# Reshaping a nanobody against a Flavobacterium SMI1/KNR4 family protein

The target, an SMI1/KNR4 family protein: MKYKFYKEVIEDLVTLGIMPEEKKYQIIFRFGDSGWTPQKAQEIIDGVEKNKTLAADKDPYVWGNEDITVFANKNGVLLIDKMAMRAKQDVEPLELSHQEFYAFMQDFKKFIEENH

The starting nanobody: DVQLVESGGGSVQAGGSLRLSCAASGKTFGIDAMGWFRQAPGKEREGVAAGVVFVDYTYYADSVKGRFTVSLDNAENTVYLQMNSLKPEDTALYYCAAALNYRSRGWRPDDVDYWGQGTQVTVSS

In silico complex, binder last:
Amino acid sequence: MKYKFYKEVIEDLVTLGIMPEEKKYQIIFRFGDSGWTPQKAQEIIDGVEKNKTLAADKDPYVWGNEDITVFANKNGVLLIDKMAMRAKQDVEPLELSHQEFYAFMQDFKKFIEENH
Amino acid sequence: DVQLVESGGGSVQAGGSLRLSCAASGKTFGIDAMGWFRQAPGKEREGVAAGVVFVDYTYYADSVKGRFTVSLDNAENTVYLQMNSLKPEDTALYYCAAALNYRSRGWRPDDVDYWGQGTQVTVSS
């Protein structure tokens, strides 16, 4: 998965996000948000990891903003494009392994730490 | 274990509507998708529609898009299928299905952990 992080400031609003460099991963652009903190990123990481190891009472982990939902179960992580759904576009969820999502979110958390 | 009980099947004329219901009972923890399959005589069981629990994502087979609507009532562990503009080709045994670990590869029988017994839908010309 290839991407770069970005910071955008419009008036007093700071947006931190991810610019995908591959068509397959375009949905990760939806992570762009004005409310990112390192703690918020860590909470998502912890929620996904908890679902990776829980054996029995295993409701999926769900996190989202207006544009994307992160849905995690024992198989992995689904990224659901809520903006495409509102626009009635037929875009399937992107499936990532827990490891792919963890590596990606750790990188993004580090960027948030340096830029929030 | 999880038990799935379908209801709402029957006979209608082409252009008619039916609403199917399926209630889940038992140890429903970990179900992350519920939906519907169908099997016509001499054909393979095929995915019709599914809803993913706790999110607004729904899957539909191309043959039913715009005519069928799946919905979930998470509080009642119940999935519904509203079937409008029914065609004779929709005649089949309809199965409720639940998955413990939904995957983004369509709504396939291999993804299903629990099956209902099926309810017959017959659409006459």

The site combined hydrophobic target residues (Val62, Phe71, Leu78, Ile80) with loops around Asp57, Asn73 and Pro93, and the acidic Glu95. Numbering runs sequentially along each chain, without an antibody scheme.

All structures here were modelled, so every binding effect is a prediction. Each trial altered the parent sequence, meaning the best binder up to then.

## Trial 1: Position 101

Asparagine 101 to valine was predicted to reduce affinity sharply. In CDR3, Asn101 had hydrogen-bonded to the target's Lys74 backbone and Asn75. Valine's side chain cannot form such bonds, which may have mattered in this parent, though no reliable pose emerged.

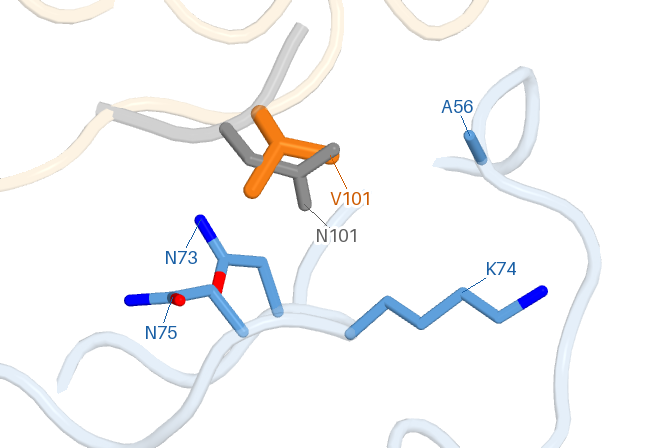
Asparagine 101 to valine near Asn73, Lys74 and Asn75, with the old side chain gray, the new orange and target residues blue. Dashes in these pictures mark polar contacts in a single prediction; the text follows the consensus of the predictions, so the two can differ.

## Trial 2: Positions 101 and 102

With asparagine 101 and tyrosine 102 both changed to threonine, the predicted grip was far looser. Tyr102 had rested against the target's Leu78 and made a backbone hydrogen bond to Asn73. Threonine may have been too short, but the placement was uncertain.

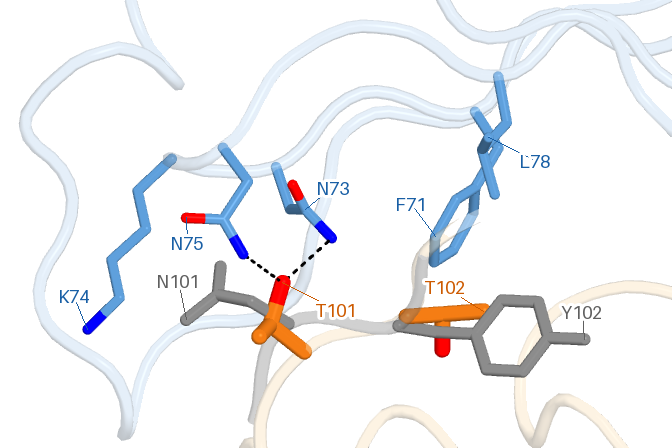
Threonines at 101 and 102, with the target's Asn73, Lys74 and Leu78.

## Trial 3: Positions 102 and 104

Tyrosine 102 to tryptophan plus serine 104 to threonine gave a worse modelled interface. Trp102 lost the target's Leu78. Thr104 touched it instead, but lacked serine's hydrogen bonds to Pro93 and Glu95. A new backbone bond from the binder's Gly30 to the target's Asp57 apparently did not compensate.

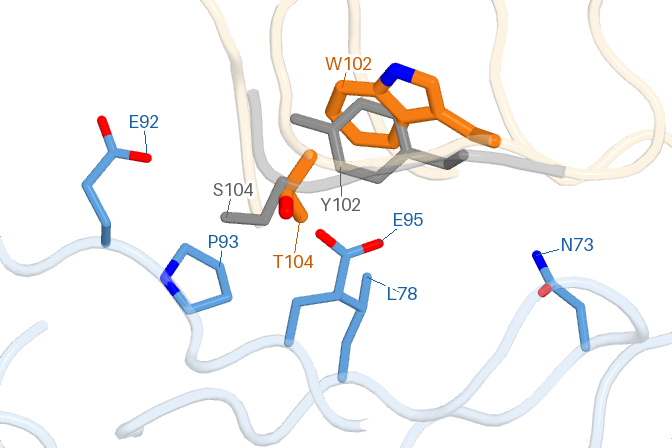
Tryptophan 102 and threonine 104, with the target's Leu78, Pro93 and Glu95.

## Trial 4: Positions 32 and 57

Aspartate 32 to glycine with tyrosine 57 to glutamate was classed as strongly affinity-reducing in the prediction. Asp32 in CDR1 had hydrogen-bonded to the target's Asn73, while Tyr57 in CDR2 covered Ile80 and Pro93. Losing the bond or charging that hydrophobic contact could explain the unresolved pose.

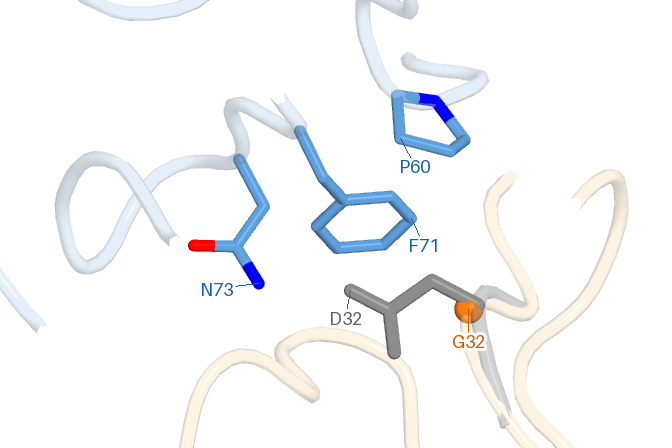
Aspartate 32 to glycine, laid onto the parent's pose near the target's Phe71 and Asn73.

## Trial 5: Positions 55 and 57

After valine 55 to methionine and tyrosine 57 to threonine, the binder was expected to hold far more loosely. Both original CDR2 residues had touched the target's Ile80. A longer chain beside a shorter one may have spoiled that fit, though the model offered no dependable pose.

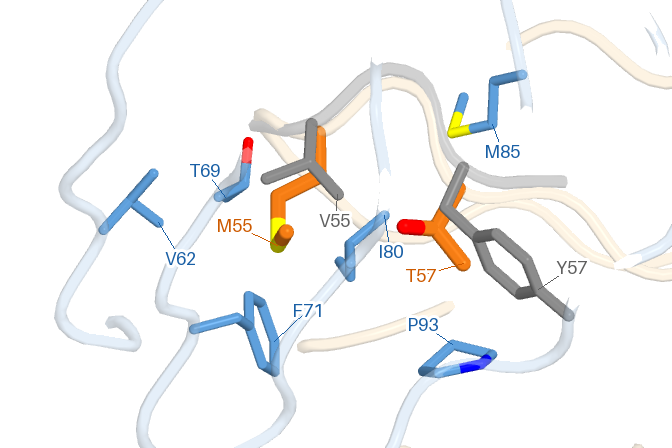
Methionine 55 and threonine 57, laid onto the parent's pose near the target's Val62 and Ile80.

## Trial 6: Positions 32 and 104

The computed interface for aspartate 32 to leucine with serine 104 to isoleucine was much worse. Both replacements removed hydrogen-bonding groups, which had reached the target's Asn73 and Pro93 backbone. Both also added bulk, and without a settled pose the cause stayed open.

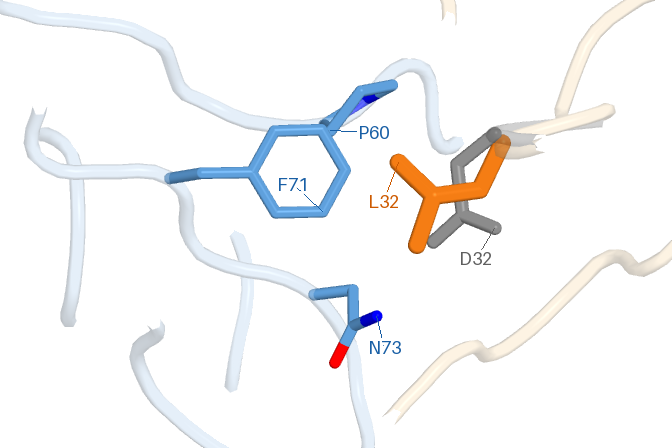
Aspartate 32 to leucine, laid onto the parent's pose near the target's Pro60, Phe71 and Asn73.

## Trial 7: Position 102

Tyrosine 102 to arginine brought a large predicted drop in affinity. No convincing pose remained. A flexible, charged chain was probably a poor substitute for the ring beside the target's Leu78.

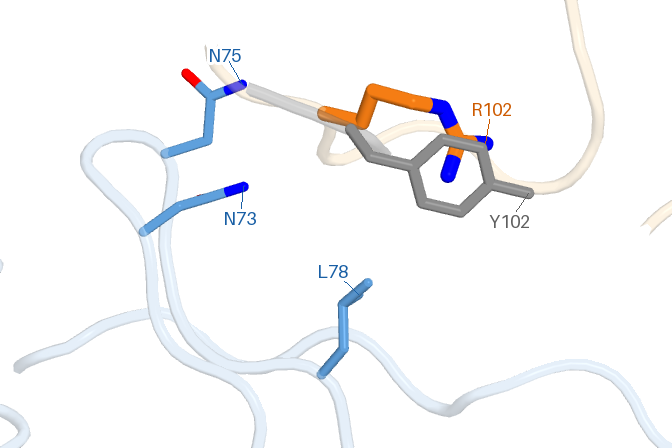
Tyrosine 102 to arginine, laid onto the parent's pose near the target's Asn73 and Leu78.

## Trial 8: Position 103

Arginine 103 to lysine loosened the predicted grip. Arg103 had lain against the target's Asn75 and formed a salt bridge with Glu95. Lysine kept the charge, so arginine's reach or flat tip may have counted, although the new pose was uncertain.

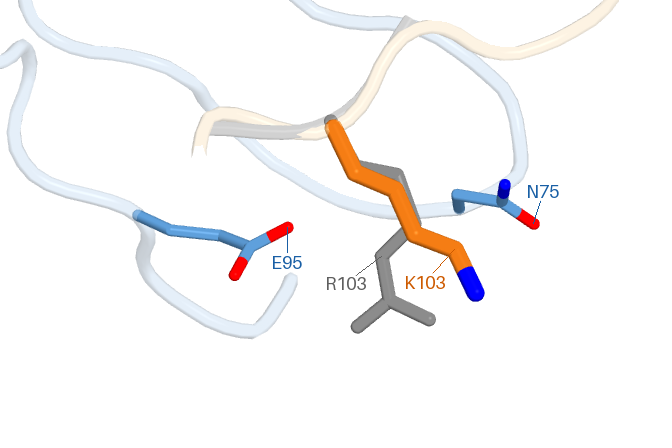
Arginine 103 to lysine, with the target's Asn75 and Glu95.

## Trial 9: Positions 57 and 104

Tyrosine 57 to proline with serine 104 to arginine made the modelled interface far worse. Both original residues had contacted the target's Pro93. Proline removed a ring and constrained the backbone, while arginine may have crowded serine's spot. The binder could not be placed reliably.

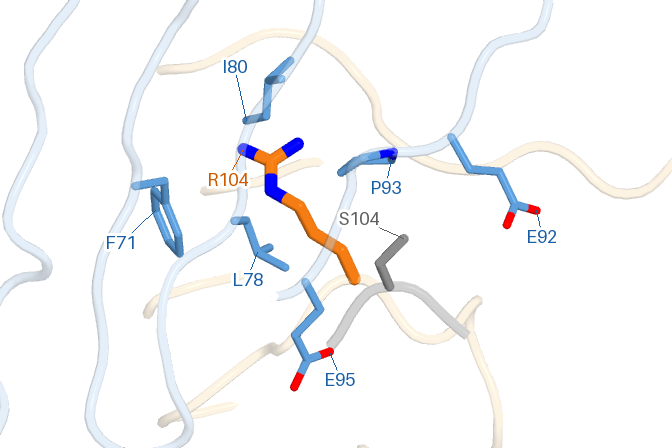
Serine 104 to arginine, laid onto the parent's pose near the target's Leu78, Pro93 and Glu95.

## Trial 10: Position 29

Phenylalanine 29 to glycine was predicted to enhance affinity greatly, and became the parent sequence. Phe29 in CDR1 had made no lasting target contact. Gly29 only grazed the target's Ala56 and Asp57, but neighbouring Gly30 gained a backbone-to-backbone hydrogen bond with Asp57. Glycine perhaps let the loop settle closer. Trial 3 had that bond too, so it was probably not the whole explanation.

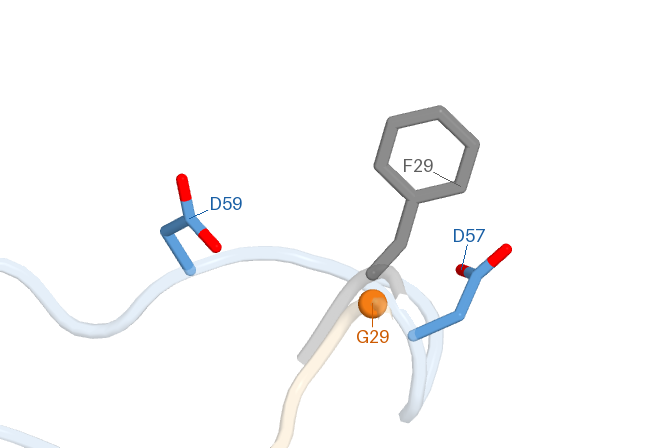
Phenylalanine 29 to glycine, with the target's Asp57 and Asp59.

## Trial 11: Positions 30 and 102

With glycine 30 to glutamate and tyrosine 102 to glutamine, the expected hold was far weaker. Glutamate put a negative charge where the loop had met the target's acidic Asp57, and glutamine removed the ring beside Leu78. Either might account for the lack of a clear pose.

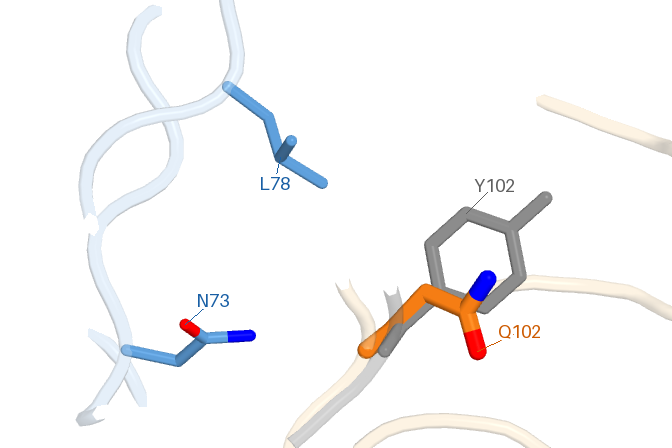
Tyrosine 102 to glutamine, laid onto the parent's pose near the target's Asn73 and Leu78.

## Trial 12: Positions 102 and 103

Tyrosine 102 to tryptophan plus arginine 103 to asparagine gave a much poorer computed interface. Neutral asparagine could not keep the salt bridge to the target's Glu95, and tryptophan may have fitted badly beside Leu78. No trustworthy pose separated these effects.

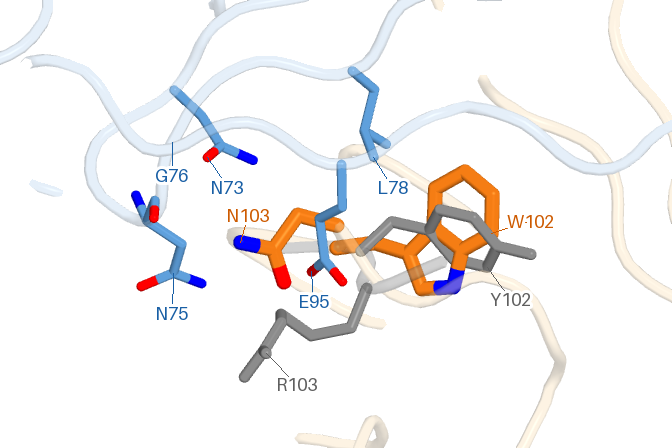
Tryptophan 102 and asparagine 103, with the target's Asn75, Leu78 and Glu95.

## Trial 13: Positions 52 and 104

Valine 52 to leucine with serine 104 to alanine raised predicted affinity, and both were carried forward. Leu52 in CDR2 stayed against the target's Phe71. Ala104 gave up the hydrogen bond to Pro93 but kept its backbone bond to Glu95, and touched Leu78 as well as Pro93. Elsewhere, the binder's Leu100 reached the target's Asp57, and Val55 traded Ile80 for Thr69. Snugger hydrophobic packing may have helped, though neither replacement was tested alone.

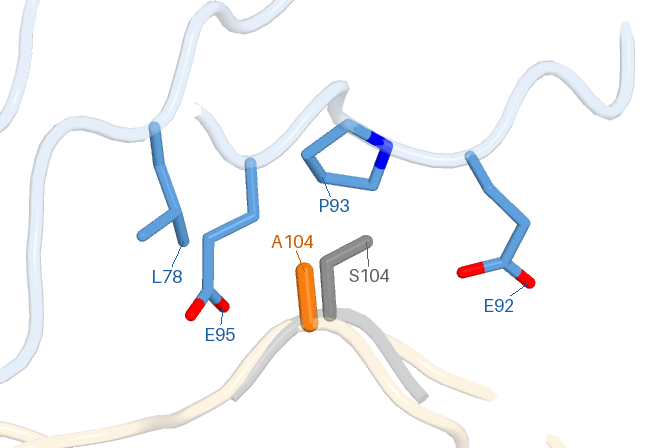
Serine 104 to alanine, with the target's Leu78, Pro93 and Glu95.

## Trial 14: Positions 32 and 57

Aspartate 32 to glutamate and tyrosine 57 to arginine left the predicted grip far looser. In this parent, Tyr57 had touched the target's Ile80, Met85 and Pro93 and hydrogen-bonded to Glu92. Arginine may have suited that patch poorly, or glutamate overshot Asn73; the pose was too uncertain to tell.

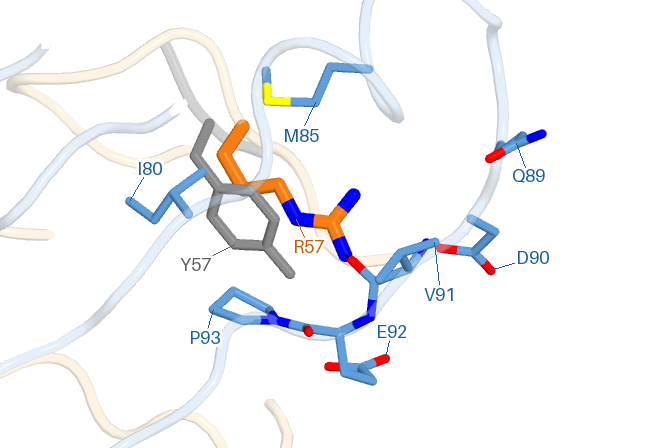
Tyrosine 57 to arginine, with the target's Ile80, Met85, Glu92 and Pro93.

## Trial 15: Positions 104 and 105

The modelled interface for alanine 104 to serine with arginine 105 to glycine was far worse. The binder docked differently, with position 104 leaving the target's Leu78, Pro93 and Glu95 for Pro60, Tyr61 and Val62. Position 105 had no stable target contact before or after. Serine had supported the original pose earlier, so Arg105 perhaps helped shape CDR3.

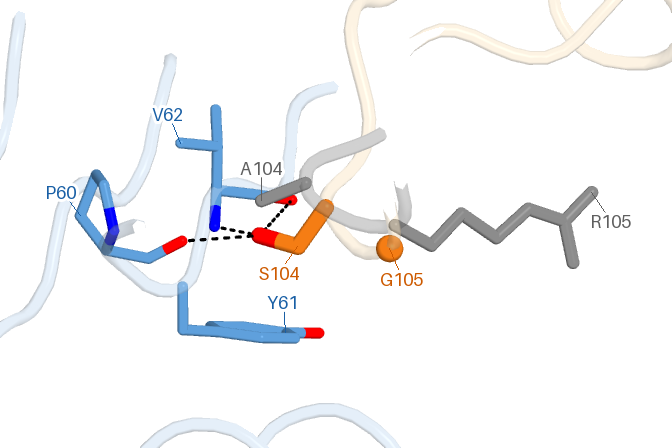
Serine 104 and glycine 105 near the target's Pro60, Tyr61 and Val62, with the old binder laid onto the new pose.

## Trial 16: Positions 52 and 54

Leucine 52 to tyrosine with phenylalanine 54 to glycine was predicted to cut affinity steeply. Tyrosine may have crowded the target's Phe71, while glycine removed the CDR2 ring that had covered Asp59 and Pro60. The model found no secure placement.

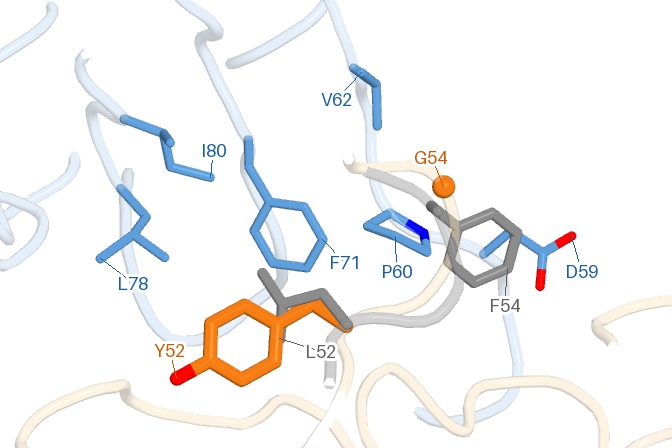
Tyrosine 52 and glycine 54, with the target's Asp59, Pro60 and Phe71.

## Trial 17: Position 102

Once tyrosine 102 became asparagine, the expected grip was much weaker. The backbone bond to the target's Asn73 survived, but the Leu78 contact vanished, and the binder's Leu52 slipped off the target's Phe71. This suggested that the ring helped seat the wider interface.

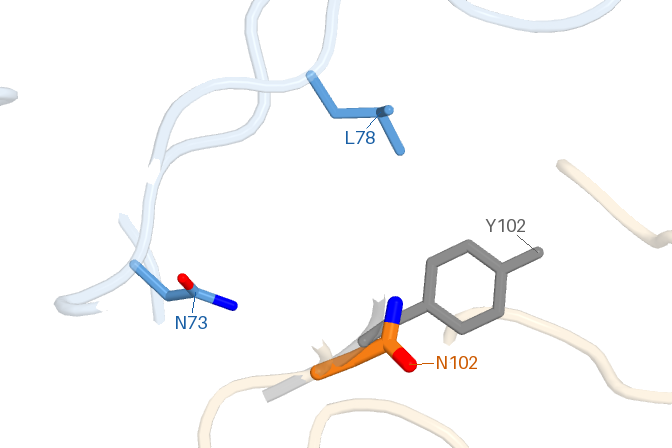
Tyrosine 102 to asparagine, with the target's Asn73 and Leu78.

## Trial 18: Positions 54 and 101

Phenylalanine 54 to tyrosine with asparagine 101 to valine improved the computed interface, and both were kept. Tyr54 retained the packing on the target's Asp59 and Pro60, added a hydrogen bond to Asp59 and reached Phe71. Val101 lost asparagine's hydrogen bonds and simply rested on Asn75. Since valine alone had fared badly in trial 1, tyrosine was the more plausible source of the gain, but the parent had changed and neither replacement was isolated here.

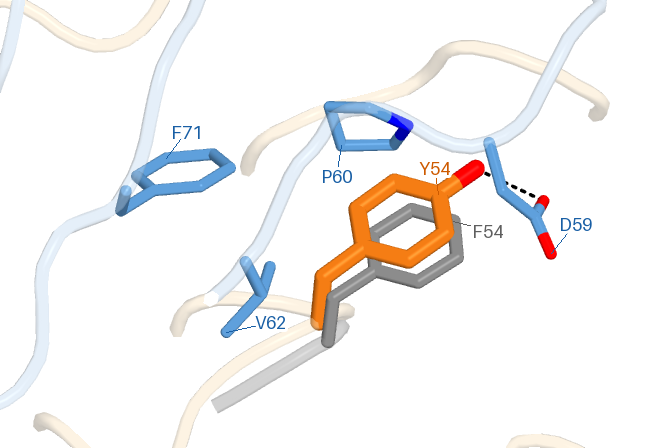
Phenylalanine 54 to tyrosine, with the target's Asp59, Pro60 and Phe71.

## What this target wants

The best design overall came from trial 18: DVQLVESGGGSVQAGGSLRLSCAASGKTGGIDAMGWFRQAPGKEREGVAAGLVYVDYTYYADSVKGRFTVSLDNAENTVYLQMNSLKPEDTALYYCAAALVYRARGWRPDDVDYWGQGTQVTVSS

It carried Gly29, Leu52, Tyr54, Val101 and Ala104, and was predicted to bind far better than the start, with a confidently modelled interface.

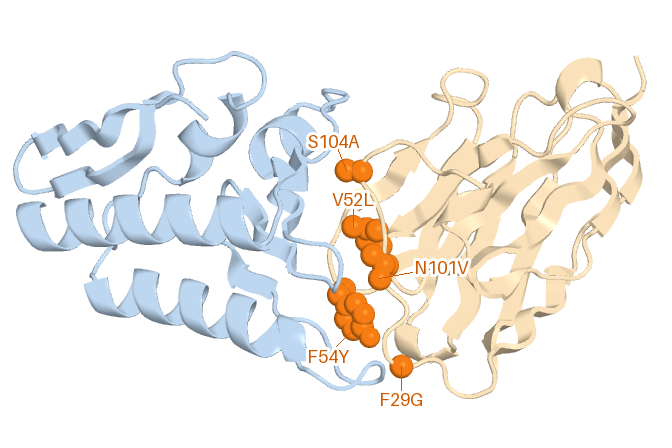
The final complex, with the target pale blue, the binder pale orange and side chains that differ from the start as orange spheres.

The predictions favored a hydrophobic CDR2, with Leu52, Tyr54, Val55 and Tyr57 spread across the target's Pro60, Val62, Phe71, Ile80 and Pro93, and Tyr54 also bonding to Asp59. In CDR1, they favored glycine at 29 and retaining Asp32 for its bond to the target's Asn73.

In CDR3, they favored arginine at 103 opposite the target's Glu95, a small residue at 104, and tyrosine at 102, although its Leu78 contact was absent from the final model. Valine at 101 was acceptable only alongside other changes.

The clearest things to avoid were arginine or asparagine at 102 and lysine at 103. Replacing Asp32 or Tyr57, or adding bulk at 104, also always lowered predicted binding, but those changes came in pairs, so their individual costs remained unknown.